Q: A methionine sits in a loop of the target, between a proline and a leucine, in a carboxypeptidase regulatory-like domain-containing protein from Planctomycetia. The target sequence is: MTHLRTLAAGLALAAAGCGSGPVPVSGTVTRNGDPLPAGYVTFEPDPAAGTTGPGATAPVQNGAFALPPDHAVAPGKYLVRIGPPMLGSGSDKALAATAFKPWETTAEVPPGGGTLAFDVPAKP

The starting nanobody, numbered sequentially, is: QVQLQESGGGVVGPGGSLRLACAFSGRLPSNTAIAWFRQTPGEERDFVAAIWLVGGLTSYGDFVEGRFTITRDNAKNTVNLQMNFLKPEDTADYYCAAVTWTEEGGLKYYWGQGTQVTVSS

The predicted pose of the binder on its target:
């Protein structure tokens, strides 16, 4: 897919107030010292910190995730939930075998985005 | 309580199209997906498609093979399933569900009543 813009002369974005727009976010998820084989991560804006805008959900595969480019999030503080596979192809007996208590934490998405690392607790 | 109501089922010839809608209401956790399942008599339910309420991530069952598209209309609290190139094997009762994690990491389902899709020549 060709993304070349024939005209990029004017920089329209001037005011860099509090985080300008969606940024790329990716990262890693571990559990019990190993990459999480499968699961989901959800980023929800933290209203207590004044973060606004849409949230995002991405699958975790082999310890890695990336928020979809068309559903990226703005910089700010997020409530992050990580849980086991929720829906997959067909009826999934593997859901019971890979179940773990859904875990909630917070994370800061910096201006410009970046990579984040999460370590899901193995035990209380 | 969470309520889901399906509509849009009917009878169509092979190769035809139908659009199903799932109107949902009630308080849903942020970790909810709205999903479509289908069932034929004597068989287990098959996953068709899902869309996560936070972020709009979509997922499809393997048999869909690009023929169906799930979308959400936020203005109407409705999730739609556009079904194209329908085949006789797509004949089933189609159910909408809200799906979320339990505290133990299992799934909880809130089901609609279903709508029948029949593909016949």
């Amino acid at each position: 897919m060709t993304h070349l813009r024939t005209l990029a002369a004017g920089l329209a974005l001037a005011a860099a107030g509090c985080g300008s727009g969606p940024v790329p976010v990716s990262g890693t998820v571990t559990r019990n010292g190993d990459p999480l084989p499968a699961g989901y991560v959800t980023f929800e804006p933290d209203p207590a910190a004044g973060t606004t805008g849409p949230g995002a959900t991405a699958p975790v595969q082999n310890g890695a995730f990336a928020l979809p480019p068309d559903h990226a999030v703005a910089p700010g503080k997020y409530l992050v939930r990580i849980g086991p596979p929720m829906l997959g192809s067909g009826s999934d007996k593997a859901l019971a075998a890979t179940a773990f208590k859904p875990w909630e934490t917070t994370a800061e998405v910096p201006p410009g985005g970046g990579t984040l690392a999460f370590d899901v607790p193995a035990k209380p | 309580q969470v309520q889901l109501q399906e509509s849009g089922g009917g009878v169509v010839g092979p190769g035809g199209s139908l659009r199903l809608a799932c109107a949902f209401s009630g308080r849903l956790p942020s970790n909810t997906a709205i999903a479509w399942f289908r069932q034929t008599p004597g068989e287990e339910r098959d996953f068709v498609a899902a869309i996560w309420l936070v972020g709009g991530l979509t997922s499809y069952g393997d048999f869909v093979e690009g023929r169906f598209t799930i979308t959400r209309d936020n203005a109407k609290n409705t999730v739609n399933l556009q079904m194209n190139f329908l085949k006789p094997e797509d004949t089933a009762d189609y159910y909408c569900a809200a799906v979320t994690w339990t505290e133990e990491g299992g799934l909880k389902y809130y089901w609609g009543q279903g709508t029948q899709v029949t593909v016949s020549s």

How do they meet?

A: That methionine, target M86, lies against binder W52, W101 and L107. The binder's CDR2 also covers target strand residues Y40, T42 and T57. All structures and binding effects here come from computation, not measurement.

Q: How does the first step, G55R/T100E/E103S, fare against the start?

A: It is predicted to fare far worse, with no reliable placement. In CDR2, binder G55 hydrogen-bonds through its backbone to target H71, where arginine may not fit. Binder T100 and E103 only graze the target, but any of the substitutions could be responsible.

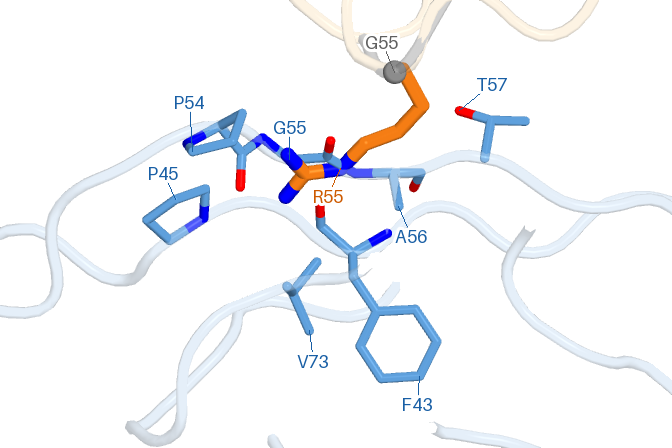
G55R on the earlier pose near target G55, A56 and T57, with old side chains gray, new ones orange and target residues blue. Throughout, dashed lines are the polar contacts of just the one model drawn; only those that persist from model to model count as bonds in the text.

Q: Does W52F/W101V/G105P improve binding?

A: No, the prediction is a regression. Binder F52 keeps the tryptophan's contacts, and P105 rests on target A99 and F100. But in CDR3, the small V101 loses target Y40, I82 and G83 and the hydrogen bond to P84's backbone, a plausible cost.

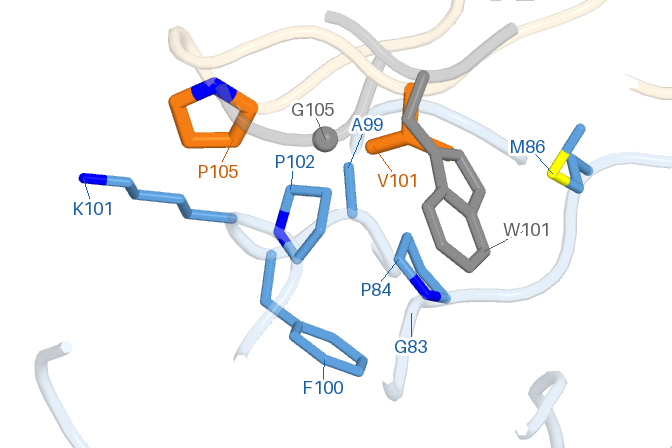
W101V and G105P beside target P84, M86, F100 and P102.

Q: Judge S30D/V99L: does binding drop?

A: Yes, predicted binding drops steeply, and the arrangement becomes uncertain. Binder S30, in CDR1, hydrogen-bonds to target E44, which could repel an aspartate. Binder V99 sits against target L87, where leucine may be too bulky.

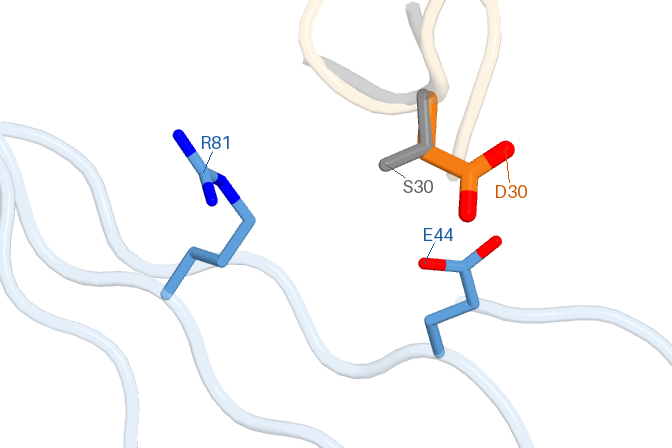
S30D on the earlier pose, near target E44 and R81.

Q: How does W101F/K108S compare with the running best?

A: It fares far worse in the model, without a dependable pose. Phenylalanine lacks the ring NH that binder W101 can offer target P84's backbone. Binder K108 has no steady contact, so suspicion falls on position 101, though neither substitution is isolated.

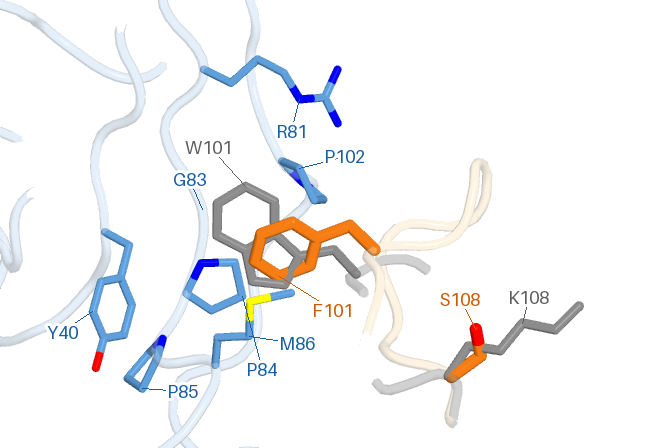
W101F and K108S on the earlier pose, with target Y40, P84 and M86.

Q: Is G55D/L107D an improvement?

A: No, a large predicted regression, with the complex unresolved. Binder L107 lies against target M86 and the helix residue L95, greasy surroundings that should suit a charge poorly. Replacing binder G55 might also disturb its backbone bond to target H71.

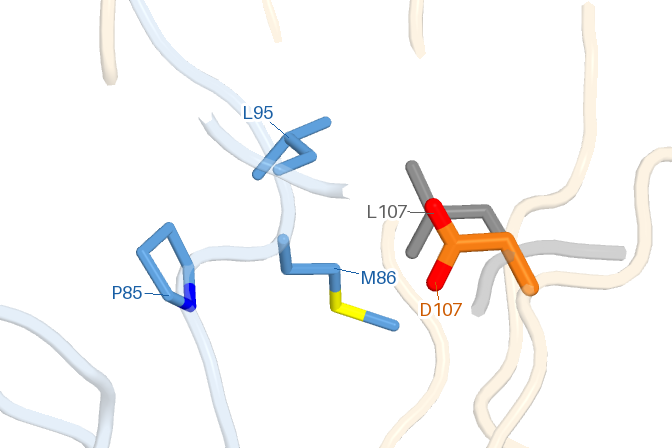
L107D on the earlier pose, beside target M86 and L95.

Q: Does binding drop with A50R/G55R/G105Y?

A: Yes, sharply in the prediction, and no trustworthy pose emerges. Binder A50 tucks against target L87, where a long, charged arginine may crowd. Binder G55 is again replaced, and G105 only skims the target, so the blame cannot be assigned.

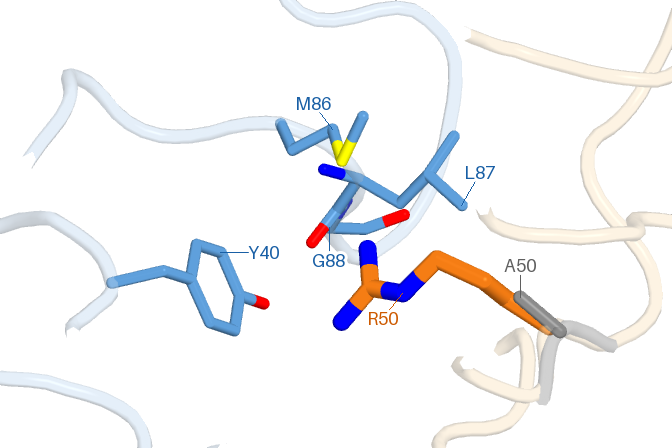
A50R on the earlier pose, near target M86 and L87.

Q: How does N31A/L57I/W101L fare?

A: Far worse, the model says, with its placement in doubt. Leucine cannot reproduce binder W101's broad ring or its bond to target P84. Isoleucine branches earlier than binder L57, perhaps spoiling the fit along target T57 to P59. Binder N31 has only faint contacts to lose.

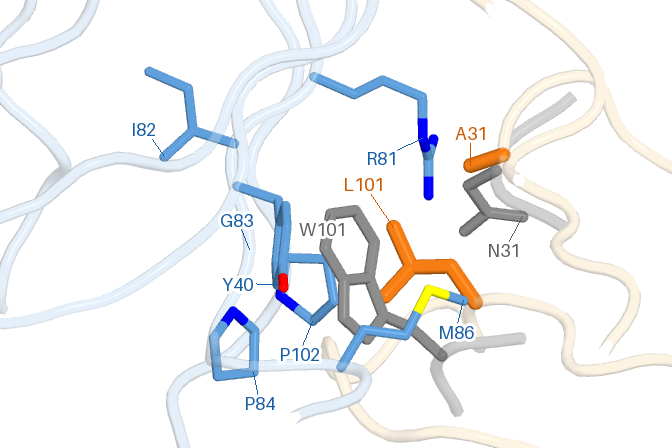
W101L and N31A on the earlier pose, with target Y40, R81 and P84.

Q: Does V54A/T100P/E103T represent an improvement?

A: No, it is computed as a severe regression, with no settled pose. Alanine offers less surface than binder V54 to target T42, G55 and A56. Proline at binder 100 could bend CDR3 next to W101, while E103 is only a marginal contact.

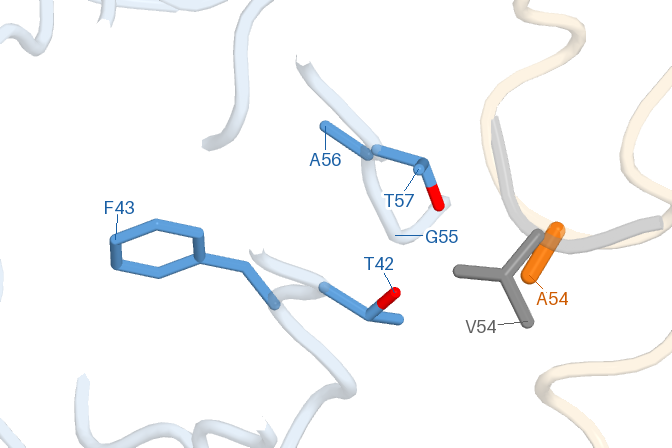
V54A on the earlier pose, near target T42, G55 and A56.

Q: Judge A33L/W52N/E104W: does binding fall?

A: Yes, predicted binding falls a long way, and the geometry is unclear. Asparagine removes the binder W52 ring that spans target Y40, T57 and M86. The other substitutions add bulk at binder positions that previously just brush the target.

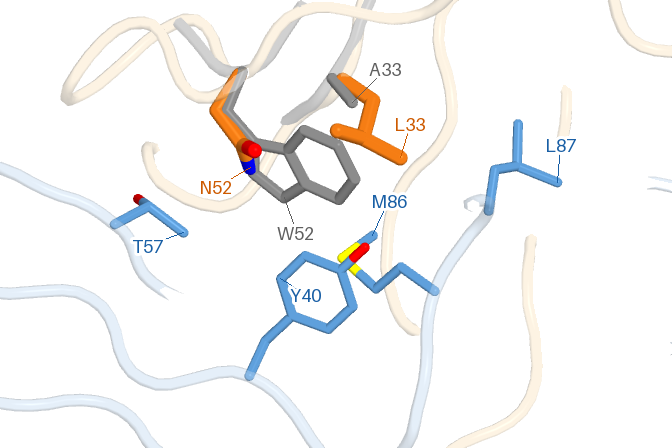
W52N and A33L near target Y40, T57, M86 and L87.

Q: How does N31Y/V54I/T102D compare with the running best?

A: It is predicted to fare better and becomes the running best. Binder Y31 leans on target R81, which asparagine hardly reaches. Binder I54 trades target T42 for E44 and keeps its backbone bond to T57, while D102 stays peripheral. Binder framework residue F37 also meets target L87. The larger side chains probably help, but the credit is shared.

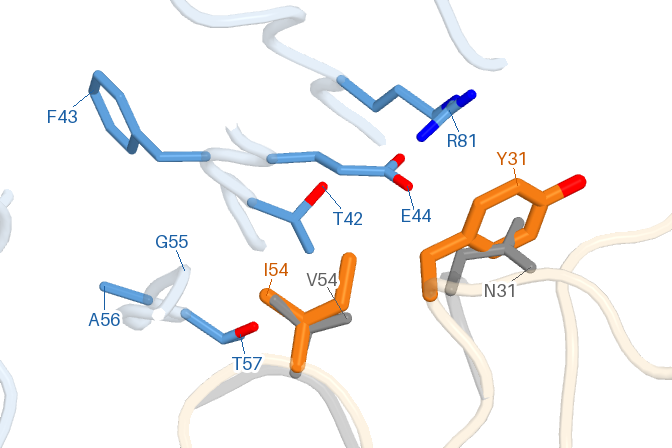
V54I and N31Y beside target E44, A56, T57 and R81.

Q: Does adding E103D/G105Y improve binding?

A: Yes, a predicted improvement, and both carry forward. Binder D103 forms a salt bridge with target K101, which the longer glutamate only grazes. Binder Y105 makes no steady contact. Elsewhere, binder Y31 gains target Y40 and T42, while W101 leaves Y40 and F37 leaves L87. The charge pair is a likely contributor, though it is not isolated.

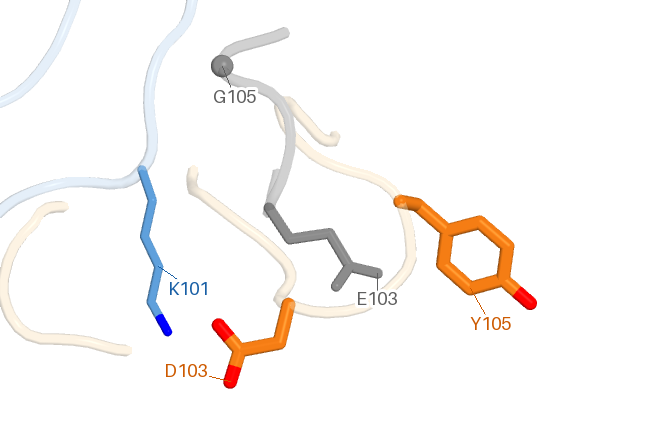
G105Y and E103D with target K101, the old binder laid onto the new pose.

Q: Does binding drop with Y31D/A50R?

A: Yes, modelled binding drops heavily. Binder Y31 now nestles among target Y40, T42, R81, M86 and P102, hydrogen-bonding to the backbone of G83 and P84. Aspartate keeps only Y40 and R81. Binder R50 swaps packing on target L87 for a bond to M86's backbone. New polar bonds apparently do not repay the lost packing.

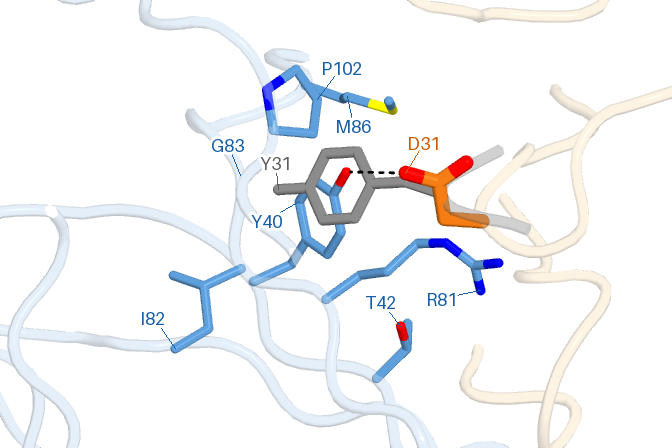
Y31D among target Y40, T42, R81 and G83.

Q: How does Y31W/Y109F fare?

A: It is expected to fare far worse. Binder W31 loses target Y40, T42 and the backbone bonds to G83 and P84. Binder F109 meets target D92 but gives up tyrosine's bond to M86's backbone. Both positions stay aromatic, which suggests the missing hydroxyls matter.

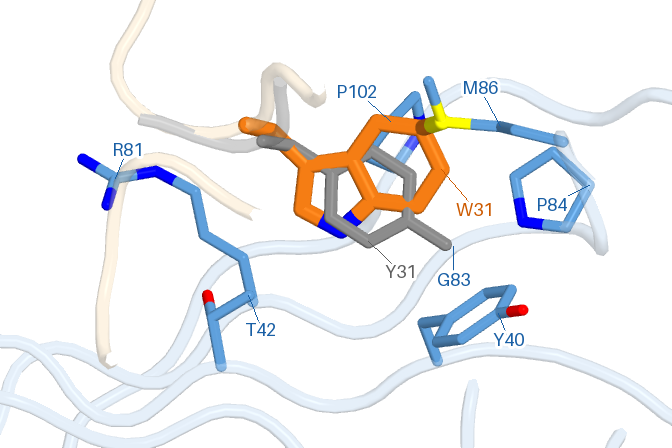
Y31W among target Y40, R81, G83 and P84.

Q: Is A33S/I54Y/Y109R an improvement?

A: No, a large regression is predicted. Binder R109 gains a salt bridge with target D92 but loses the bond to M86. Binder Y54 lets go of target A56, and S33 remains marginal. Binder S30 also loses target E44 and R81, perhaps displaced by the bulkier residue at 54.

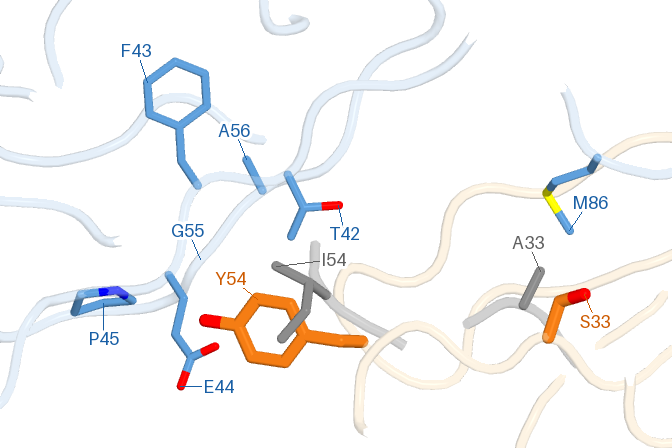
I54Y and A33S near target T42, E44, A56 and M86.

Q: Judge Y31W/A35T/L107P: does binding drop?

A: Yes, the computed drop is large. Binder W31 retains only target R81, P107 loses leucine's hold on target M86 and L95, and T35 has no lasting contact. Both CDR1 and CDR3 thus lose packing around target M86, which may explain it.

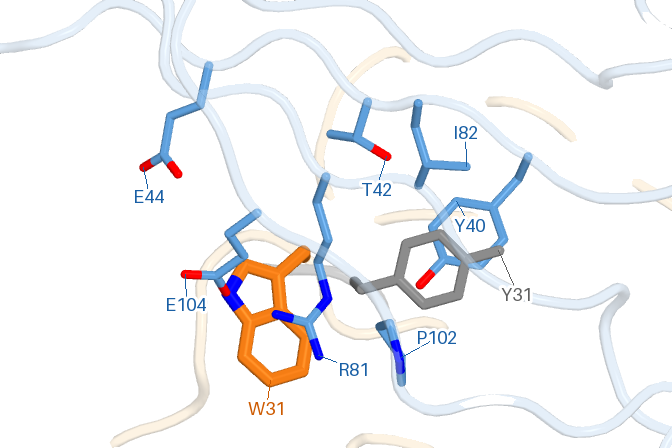
Y31W near target Y40, T42 and R81.

Q: How does G56S/L57I/Y109F compare with the running best?

A: It fares far worse in the prediction. Binder I57 keeps target T57 but loses Y40, A58 and P59, so leucine's shape appears to matter. Binder F109 again forfeits the bond to target M86, and S56 gives up glycine's light touch on target H71.

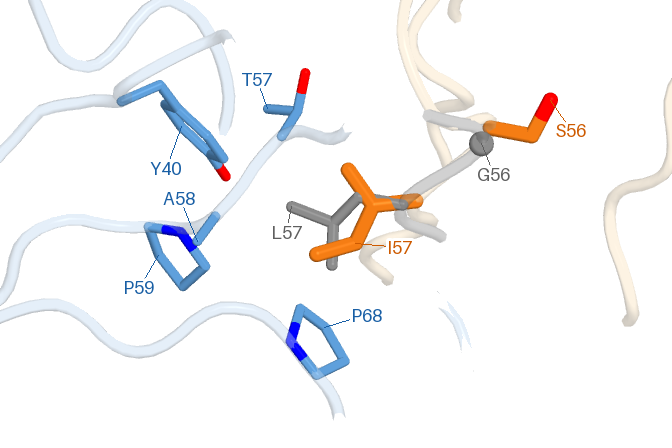
L57I and G56S near target Y40, T57, A58 and P59.

Q: Which design is best overall?

A: The one carrying N31Y/V54I/T102D/E103D/G105Y, predicted to bind far better than the start, with a confidently modelled interface. Its sequence is: QVQLQESGGGVVGPGGSLRLACAFSGRLPSYTAIAWFRQTPGEERDFVAAIWLIGGLTSYGDFVEGRFTITRDNAKNTVNLQMNFLKPEDTADYYCAAVTWDDEYGLKYYWGQGTQVTVSS

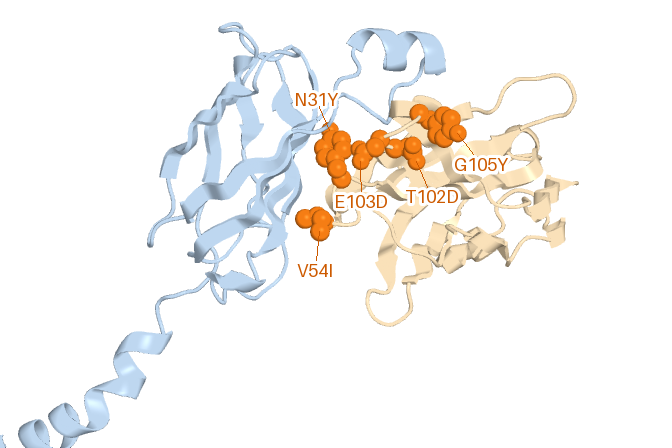
The final complex, target pale blue and binder pale orange, with side chains that differ from the start as orange spheres.

Q: What does this target want from a binder?

A: The predictions favor nonpolar packing around target Y40, M86 and L87, secured by backbone hydrogen bonds. On the binder, that means tyrosines at 31 and 109 to bond with the target's G83 to M86 stretch, tryptophans at 52 and 101 for broad coverage, and leucines at 57 and 107. Small A50 and V99 suit target L87, and I54 fits along the strand. At the edges, binder S30 bonds to target E44 and R81, and D103 pairs with target K101.

The predictions disfavor charges at binder 50, 55 and 107, shrinking W101, and lookalike swaps that lose a hydroxyl or shift a branch point. Because the substitutions come in groups, each single-position preference remains an inference.